User: An arginine on the ribonuclease VapC lies between two acidic side chains of a 93-residue minibinder. What surrounds it?

The target: MTLVAIADTNGLYRLLDPNLTGHQEHRKALAATSHLVISPLVLAELDYLIATRAGARKALAAARFIERNVATRRFEVPPVSAHLSAAIAVAEGYADADGGKGIGLTGAMNVALAAAYRTDALLTTDHHFRMVRPLTGHPAFRLLPDDL

The starting binder: SNYSVSDFFDTVEEILGYLDEGTDESFRLAIEALDRLIDILEDLFADADSEKGIALTNELQYWVDMAKENGYENDPAVVSYLKEILKDLRALL

Here is the predicted structure of the unmutated complex.
């Protein structure tokens, strides 16, 4: 059985730092997926996050890890311009969530990508996705690793 | 091919020994041996076309890169994770 998951920034970050809570569970979640989709927006957020907290060289090590897995088709960093209108519509639909902060364009793009890849699986610790409805016929998102 | 499965097992035993010593110097030696192990794995899995083996090798390369950037600090969480990856690799071979 093939499982495609859409990666969120915090999910990738917990995979990449063994001292963070939930690291081993994220490794197990990745092992349960056959293909991980990483939007360029998530990649940019991840790069900024690691560079800010641990320095540019560690951020580059994470980028090389992603590149190696893209080269072997385990990961994909797709072009997202075709999904921008759908992502904006999703972001607008949830604009009043979280005290008016919404879910953000990066999160909304992950929702659009989930529909494009016909998956309900997100690699994320952001439980705001519990209130977010998939654009497909799936009843709810599976938030990995918690929903393994 | 330049490597055998015996080369893999011999190198893994060396790495586990260093990881068990628990010093920064022994951790450096473990990371240097992991560099050699990655060469062995790339050779072995290129011939076998093992998607899971290749994925585990990419994980291992990431931790080698990070250990070097961390100055070879012996971090118990990293040691535990490395042992888990090595266990999964042994199960494939």
């Amino acid at each position: 059985m093939t499982l495609v998951a859409i990666a969120d920034t915090n999910g990738l970050y917990r995979l990449l730092d063994p001292n963070l809570t939930g690291h081993q569970e994220h490794r197990k979640a990745l092992a349960a997926t056959s293909h991980l989709v990483i939007s360029p927006l998530v990649l940019a957020e991840l790069d900024y996050l690691i560079a800010t907290r641990a320095g540019a060289r560690k951020a580059l090590a994470a980028a090389r890890f992603i590149e190696r897995n893209v080269a072997t088709r385990r990961f994909e960093v797709p072009p997202v311009s075709a999904h921008l209108s759908a992502a904006i519509a999703v972001a607008e639909g949830y604009a009043d969530a979280d005290g008016g902060k919404g879910i953000g364009l990066t999160g909304a793009m992950n929702v659009a990508l989930a529909a494009a890849y016909r998956t309900d699986a997100l690699l994320t610790t952001d439980h705001h996705f519990r209130m977010v409805r998939p654009l497909t016929g799936h009843p709810a998102f599976r938030l990995l690793p918690d929903d393994l | 091919s330049n490597y055998s499965v015996s080369d893999f097992f011999d190198t893994v035993e060396e790495i586990l020994g260093y990881l068990d010593e628990g010093t920064d110097e022994s951790f450096r030696l473990a990371i240097e041996a992991l560099d050699r192990l990655i060469d062995i794995l790339e050779d072995l899995f290129a011939d076998a076309d093992s998607e899971k083996g290749i994925a585990l090798t990419n994980e291992l390369q990431y931790w080698v890169d990070m250990a070097k950037e961390n100055g070879y600090e012996n971090d118990p969480a990293v040691v535990s994770y490395l042992k888990e990856i090595l266990k999964d690799l042994r199960a494939l071979l």

Advisor: That is target Arg27, salt-bridged to binder Glu59 and Asp88. The binder's third and fourth helices cover a site that also includes the basic Lys58 and Arg68 and a loop bearing Pro18 and Asn19. All structures here, and all verdicts on binding, are computed rather than measured. Each round builds on the best design so far, the reference.

User: Weaker or stronger: the binder with Leu56→Asp + Trp63→Arg + Val78→Ala?

Advisor: Much weaker, by prediction, with no reliable bound arrangement. Binder Trp63 originally rests on target Leu16, Asp17, Pro18 and His23, while the other two only graze the target. Trading that ring for a charge may be costly, but the substitutions are not separated.

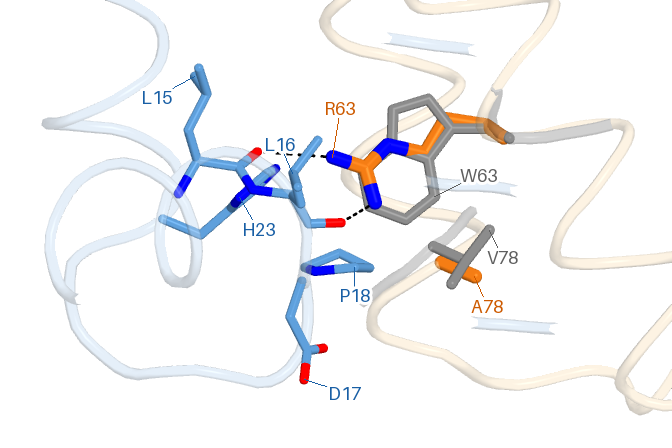
Trp63→Arg and Val78→Ala near target Leu16, Pro18 and His23, with old side chains gray, new ones orange and target residues blue. In every panel, a dashed line is a polar contact in that particular model; the text counts only contacts that most of the models share.

User: Could Asp75→Asn give the binder a tighter hold?

Advisor: No, the predicted hold is far looser. Asp75, in a binder loop, hydrogen-bonds to target Asn19, and the variant cannot be placed with confidence. Asparagine can also form hydrogen bonds, so this contact alone does not explain the loss.

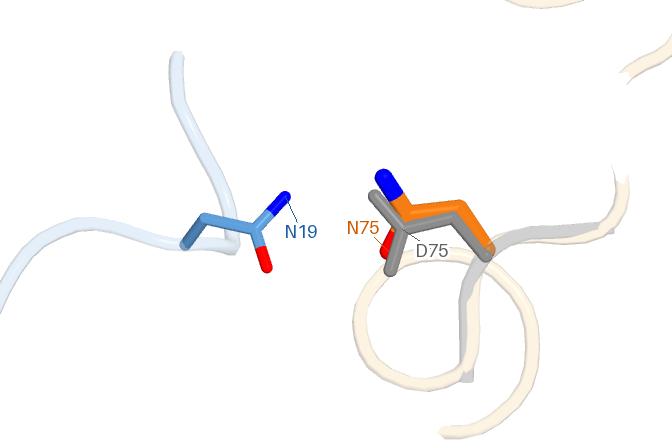
Asp75→Asn beside target Asn19, overlaid on the reference pose.

User: Explain what Asn58→Leu + Asp65→Glu + Asn70→Asp + Ala77→Lys does to binding.

Advisor: It enhances predicted binding, and this becomes the reference. Leu58 trades a hydrogen bond to target Asn69 for packing against Arg68 and Asn69. Glu65 keeps the salt bridge to target Arg68, Asp70 turns a hydrogen bond with target Lys58 into a salt bridge, and Lys77 touches target Asn19 as well as Pro18.

Elsewhere, binder Ala55 meets target Arg74, while binder Ile54 and Asp75 lose their contacts. Better charge pairing may contribute, though no single substitution can be credited.

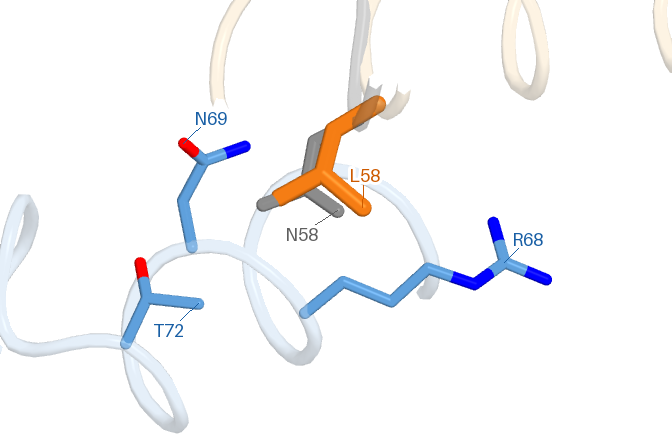
Asn58→Leu beside target Arg68, Asn69 and Thr72.

User: Does the Glu59→Asn variant weaken or strengthen the association?

Advisor: It weakens the modelled association greatly, leaving no dependable pose. Asparagine is shorter than glutamate and neutral, so it cannot reproduce the salt bridge to target Arg27, which is the likely cause.

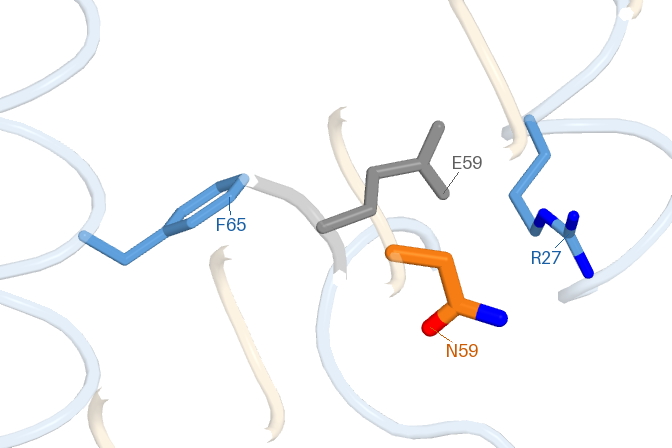
Glu59→Asn beside target Arg27 and Phe65.

User: Weaker or stronger: Leu58→Phe + Glu65→Asp + Met66→Thr?

Advisor: Much weaker in the prediction, and its placement is uncertain. In the reference, Leu58 and Glu65 engage target Arg68, and Met66 lies against target Lys58. Aspartate at 65 forms a salt bridge in the starting design, so the bulky phenylalanine or the short, branched threonine seems more suspect.

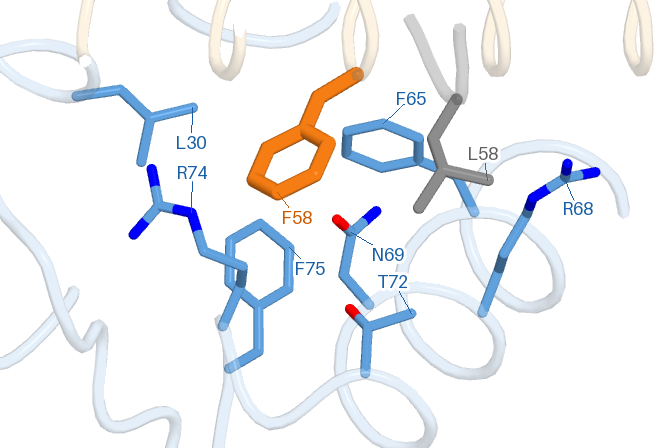
Leu58→Phe among target Phe65, Arg68, Asn69 and Arg74.

User: Could Val12→Ala + Glu73→Lys + Tyr81→Thr tighten the hold?

Advisor: Yes, a tighter hold is predicted, and all three join the reference. Binder positions 12 and 73 make no lasting target contact before or after. Tyr81 rests against target Pro18, His23 and Gln24, whereas the smaller Thr81 hydrogen-bonds to the latter two. Its hydroxyl plausibly suits this polar patch, though it is not tested alone.

Meanwhile, binder Trp63 regains contact with target Leu16 and Asp17, and binder Asp70 exchanges its salt bridge to Lys58 for a backbone hydrogen bond.

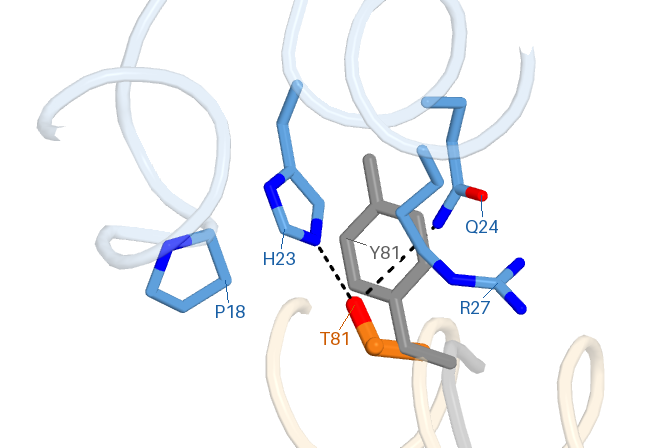
Tyr81→Thr near target Pro18, His23, Gln24 and Arg27.

User: Explain what Ala55→Arg + Leu56→Met + Glu59→His + Glu69→Asp does to binding.

Advisor: It severely impairs computed binding, and no convincing complex emerges. The glutamate that pairs with target Arg27 disappears, an arginine arrives beside target Arg74, and the side chain lying along target Arg57 and Lys58 shortens. Leu56 only brushes Arg27 beforehand. A poorer charge match is a reasonable guess.

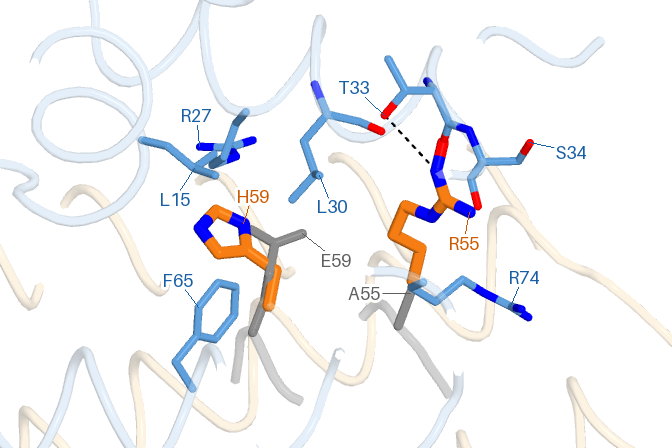
Ala55→Arg and Glu59→His near target Arg27, Phe65 and Arg74.

User: Does Glu59→Lys weaken or strengthen the association?

Advisor: It is predicted to weaken it sharply, with no trustworthy pose. Glu59 pairs with target Arg27 and leans on target Phe65. Lysine reverses the charge, probably turning attraction into repulsion.

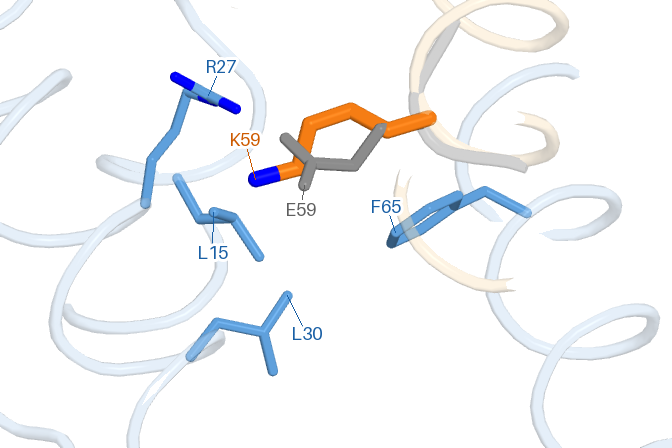
Glu59→Lys near target Arg27 and Phe65, overlaid on the reference pose.

User: Weaker or stronger: the binder with Lys77→Met?

Advisor: Far weaker, as modelled, and without a clear docking position. Lys77 lies against target Pro18 and Asn19. Methionine could offer similar packing, so the contacts leave this unexplained.

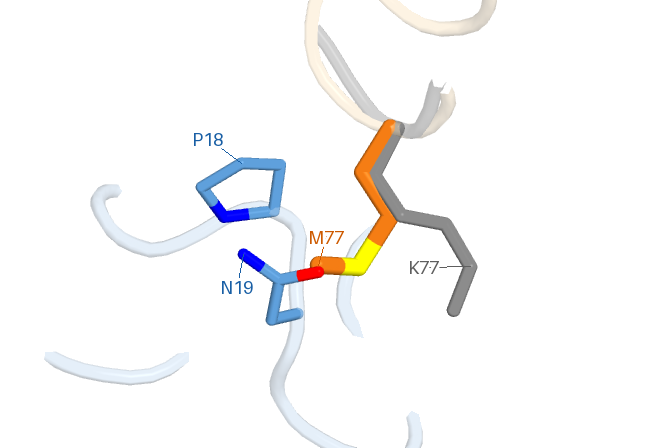
Lys77→Met beside target Pro18 and Asn19, overlaid on the reference pose.

User: Could Trp63→His give a tighter hold?

Advisor: Yes, a far tighter one is predicted, and His63 enters the reference. Tryptophan spans target Leu16, Asp17, Pro18 and His23, while histidine touches only Pro18.

Elsewhere, binder Asp70 recovers its salt bridge to target Lys58 in place of the backbone bond, Asp75 again bonds to target Asn19, and Val78 meets Pro18, although binder Tyr72 leaves Lys58. The smaller ring may let its neighbours settle better against the target.

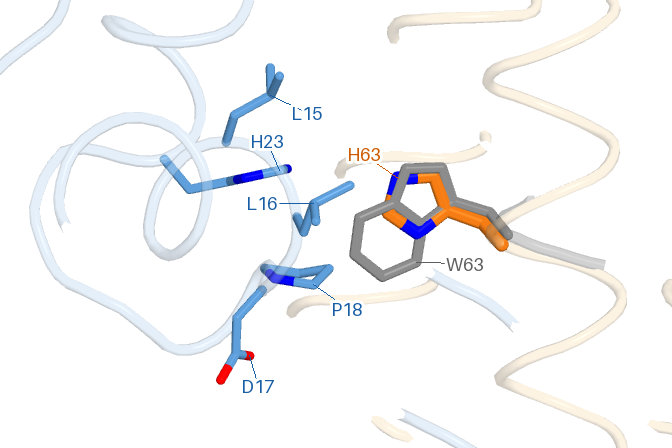
Trp63→His near target Leu16, Asp17, Pro18 and His23.

User: Explain what Asp70→Tyr does to binding.

Advisor: It greatly impairs predicted binding, and the pose becomes uncertain. Aspartate offers target Lys58 a compact negative partner. A large neutral ring forfeits that salt bridge and may also crowd the site.

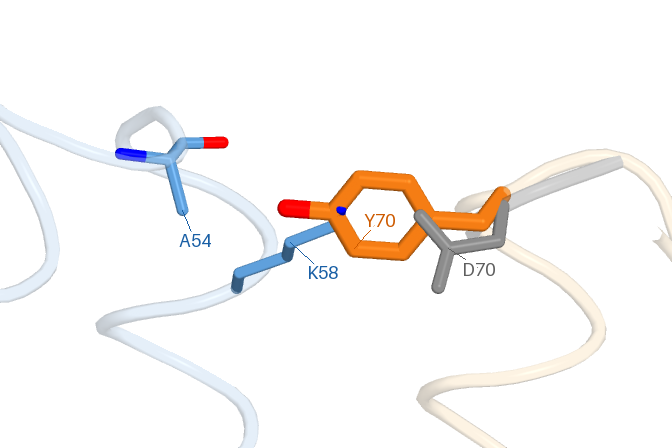
Asp70→Tyr beside target Ala54 and Lys58, overlaid on the reference pose.

User: Does Met66→Val + Asp88→Glu + Leu89→Ile weaken or strengthen the association?

Advisor: It weakens the computed association markedly. Val66 keeps contact with target Lys58 and adds Ala61, Glu88 still pairs with target Arg27, and position 89 has no steady target contact either way.

However, the binder shifts. Its Leu58 moves from target Arg68 and Asn69 to Leu30 and Arg74, its Ala55 loses Arg74, and its Asp35 pairs with Arg68. Local contacts can apparently survive within a poorer overall fit.

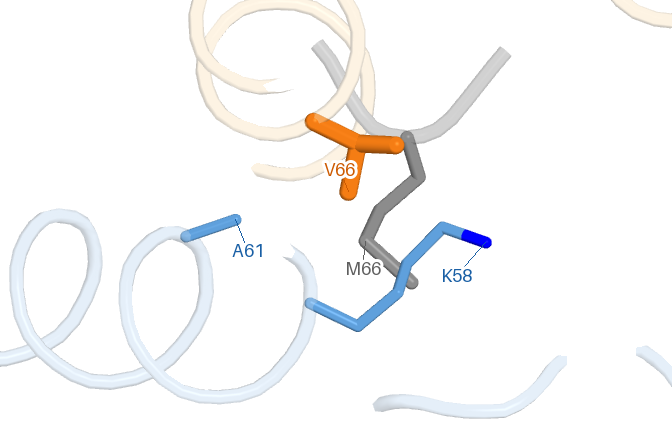
Met66→Val beside target Lys58 and Ala61.

User: Weaker or stronger: Ala55→Phe + Glu59→Arg + Asp70→Leu + Glu84→Ala?

Advisor: Much weaker is the prediction, with no well-defined complex. The acids that pair with target Arg27 and Lys58 from positions 59 and 70 both go, bulk appears beside target Arg74, and the side chain touching target Gln24 is trimmed. The loss fits the earlier single substitutions at 59 and 70, though blame cannot be divided.

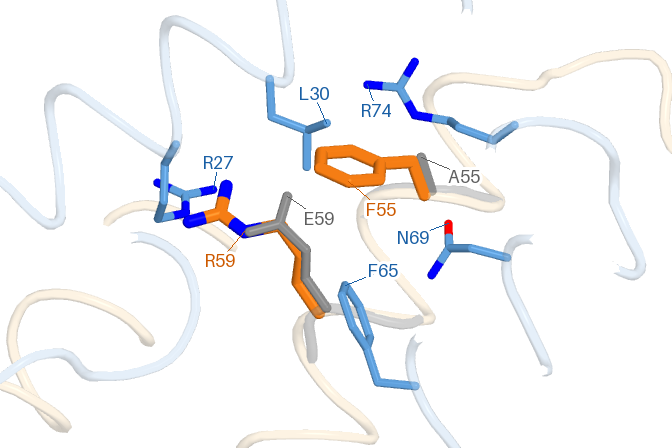
Glu59→Arg and Ala55→Phe near target Arg27, Phe65 and Arg74, overlaid on the reference pose.

User: Could Thr81→Gln tighten the hold?

Advisor: No, a much looser hold is expected, and no pose is reliable. Thr81 nestles against target Pro18 and His23 and hydrogen-bonds to His23 and Gln24. Glutamine is polar too, but its longer reach may misplace the bonding groups.

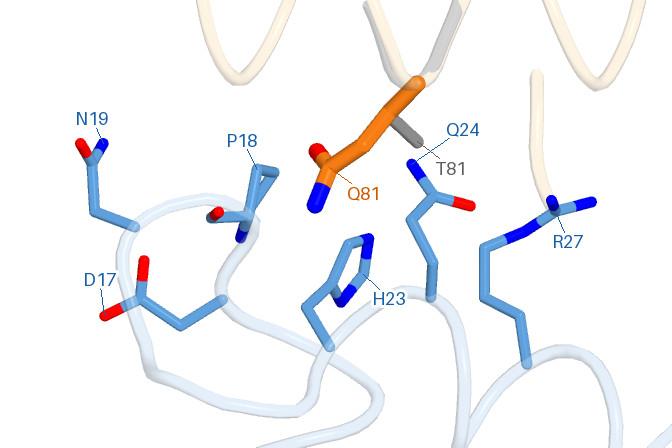
Thr81→Gln near target Pro18, His23 and Gln24, overlaid on the reference pose.

User: Explain what Asp75→Asn does to binding in the present reference.

Advisor: It leaves predicted binding about unchanged, and the reference keeps Asp75. Asparagine preserves the hydrogen bond to target Asn19. The same substitution is very damaging in the starting design, so the intervening changes may make the interface more tolerant here.

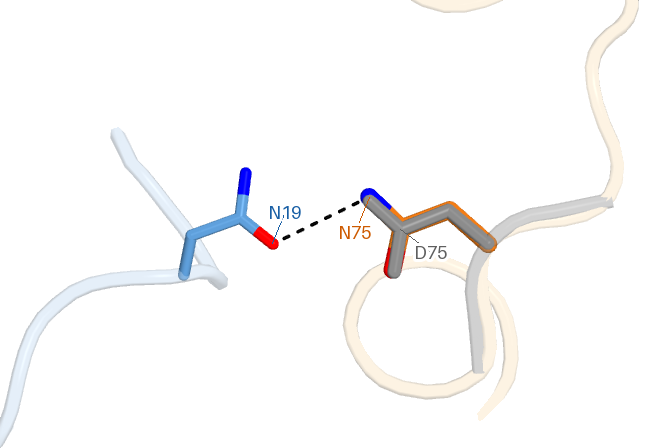
Asp75→Asn beside target Asn19.

User: Which design comes out best, and what does this target want?

Advisor: The best is the reference established by Trp63→His, predicted to bind far better than the start. It carries Val12→Ala + Asn58→Leu + Trp63→His + Asp65→Glu + Asn70→Asp + Glu73→Lys + Ala77→Lys + Tyr81→Thr.

Its sequence: SNYSVSDFFDTAEEILGYLDEGTDESFRLAIEALDRLIDILEDLFADADSEKGIALTLELQYHVEMAKEDGYKNDPKVVSTLKEILKDLRALL

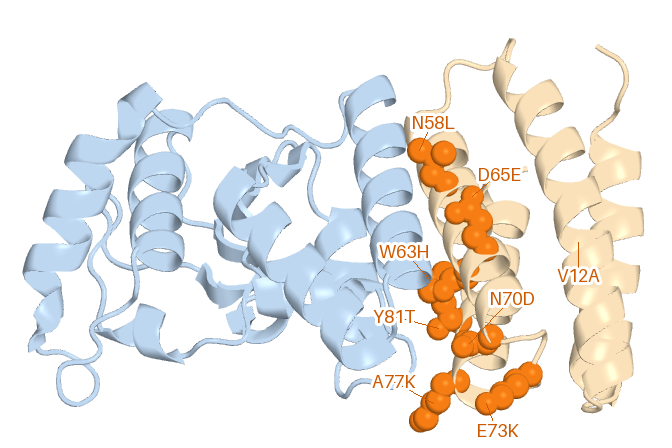
The final complex, with the target pale blue, the binder pale orange and side chains that differ from the start as orange spheres.

The predictions favor acids facing the target's basic residues: binder Glu59 and Asp88 at Arg27, Glu65 at Arg68, and Asp70 at Lys58. The evidence is firmest for Glu59. At the centre, binder Tyr62, never varied, bonds to the backbone of target Leu16 and lies against Ala61, Ala62 and Phe65, with binder Leu58 and Met66 packing on either side.

Around target Pro18, they favor histidine over tryptophan at binder position 63, lysine over methionine at 77, and a short hydrogen-bonding threonine at 81, while 75 accepts aspartate or asparagine in the final design. They argue against neutralizing or reversing the charge at 59, placing a bulky neutral residue at 70, or lengthening Thr81 to glutamine.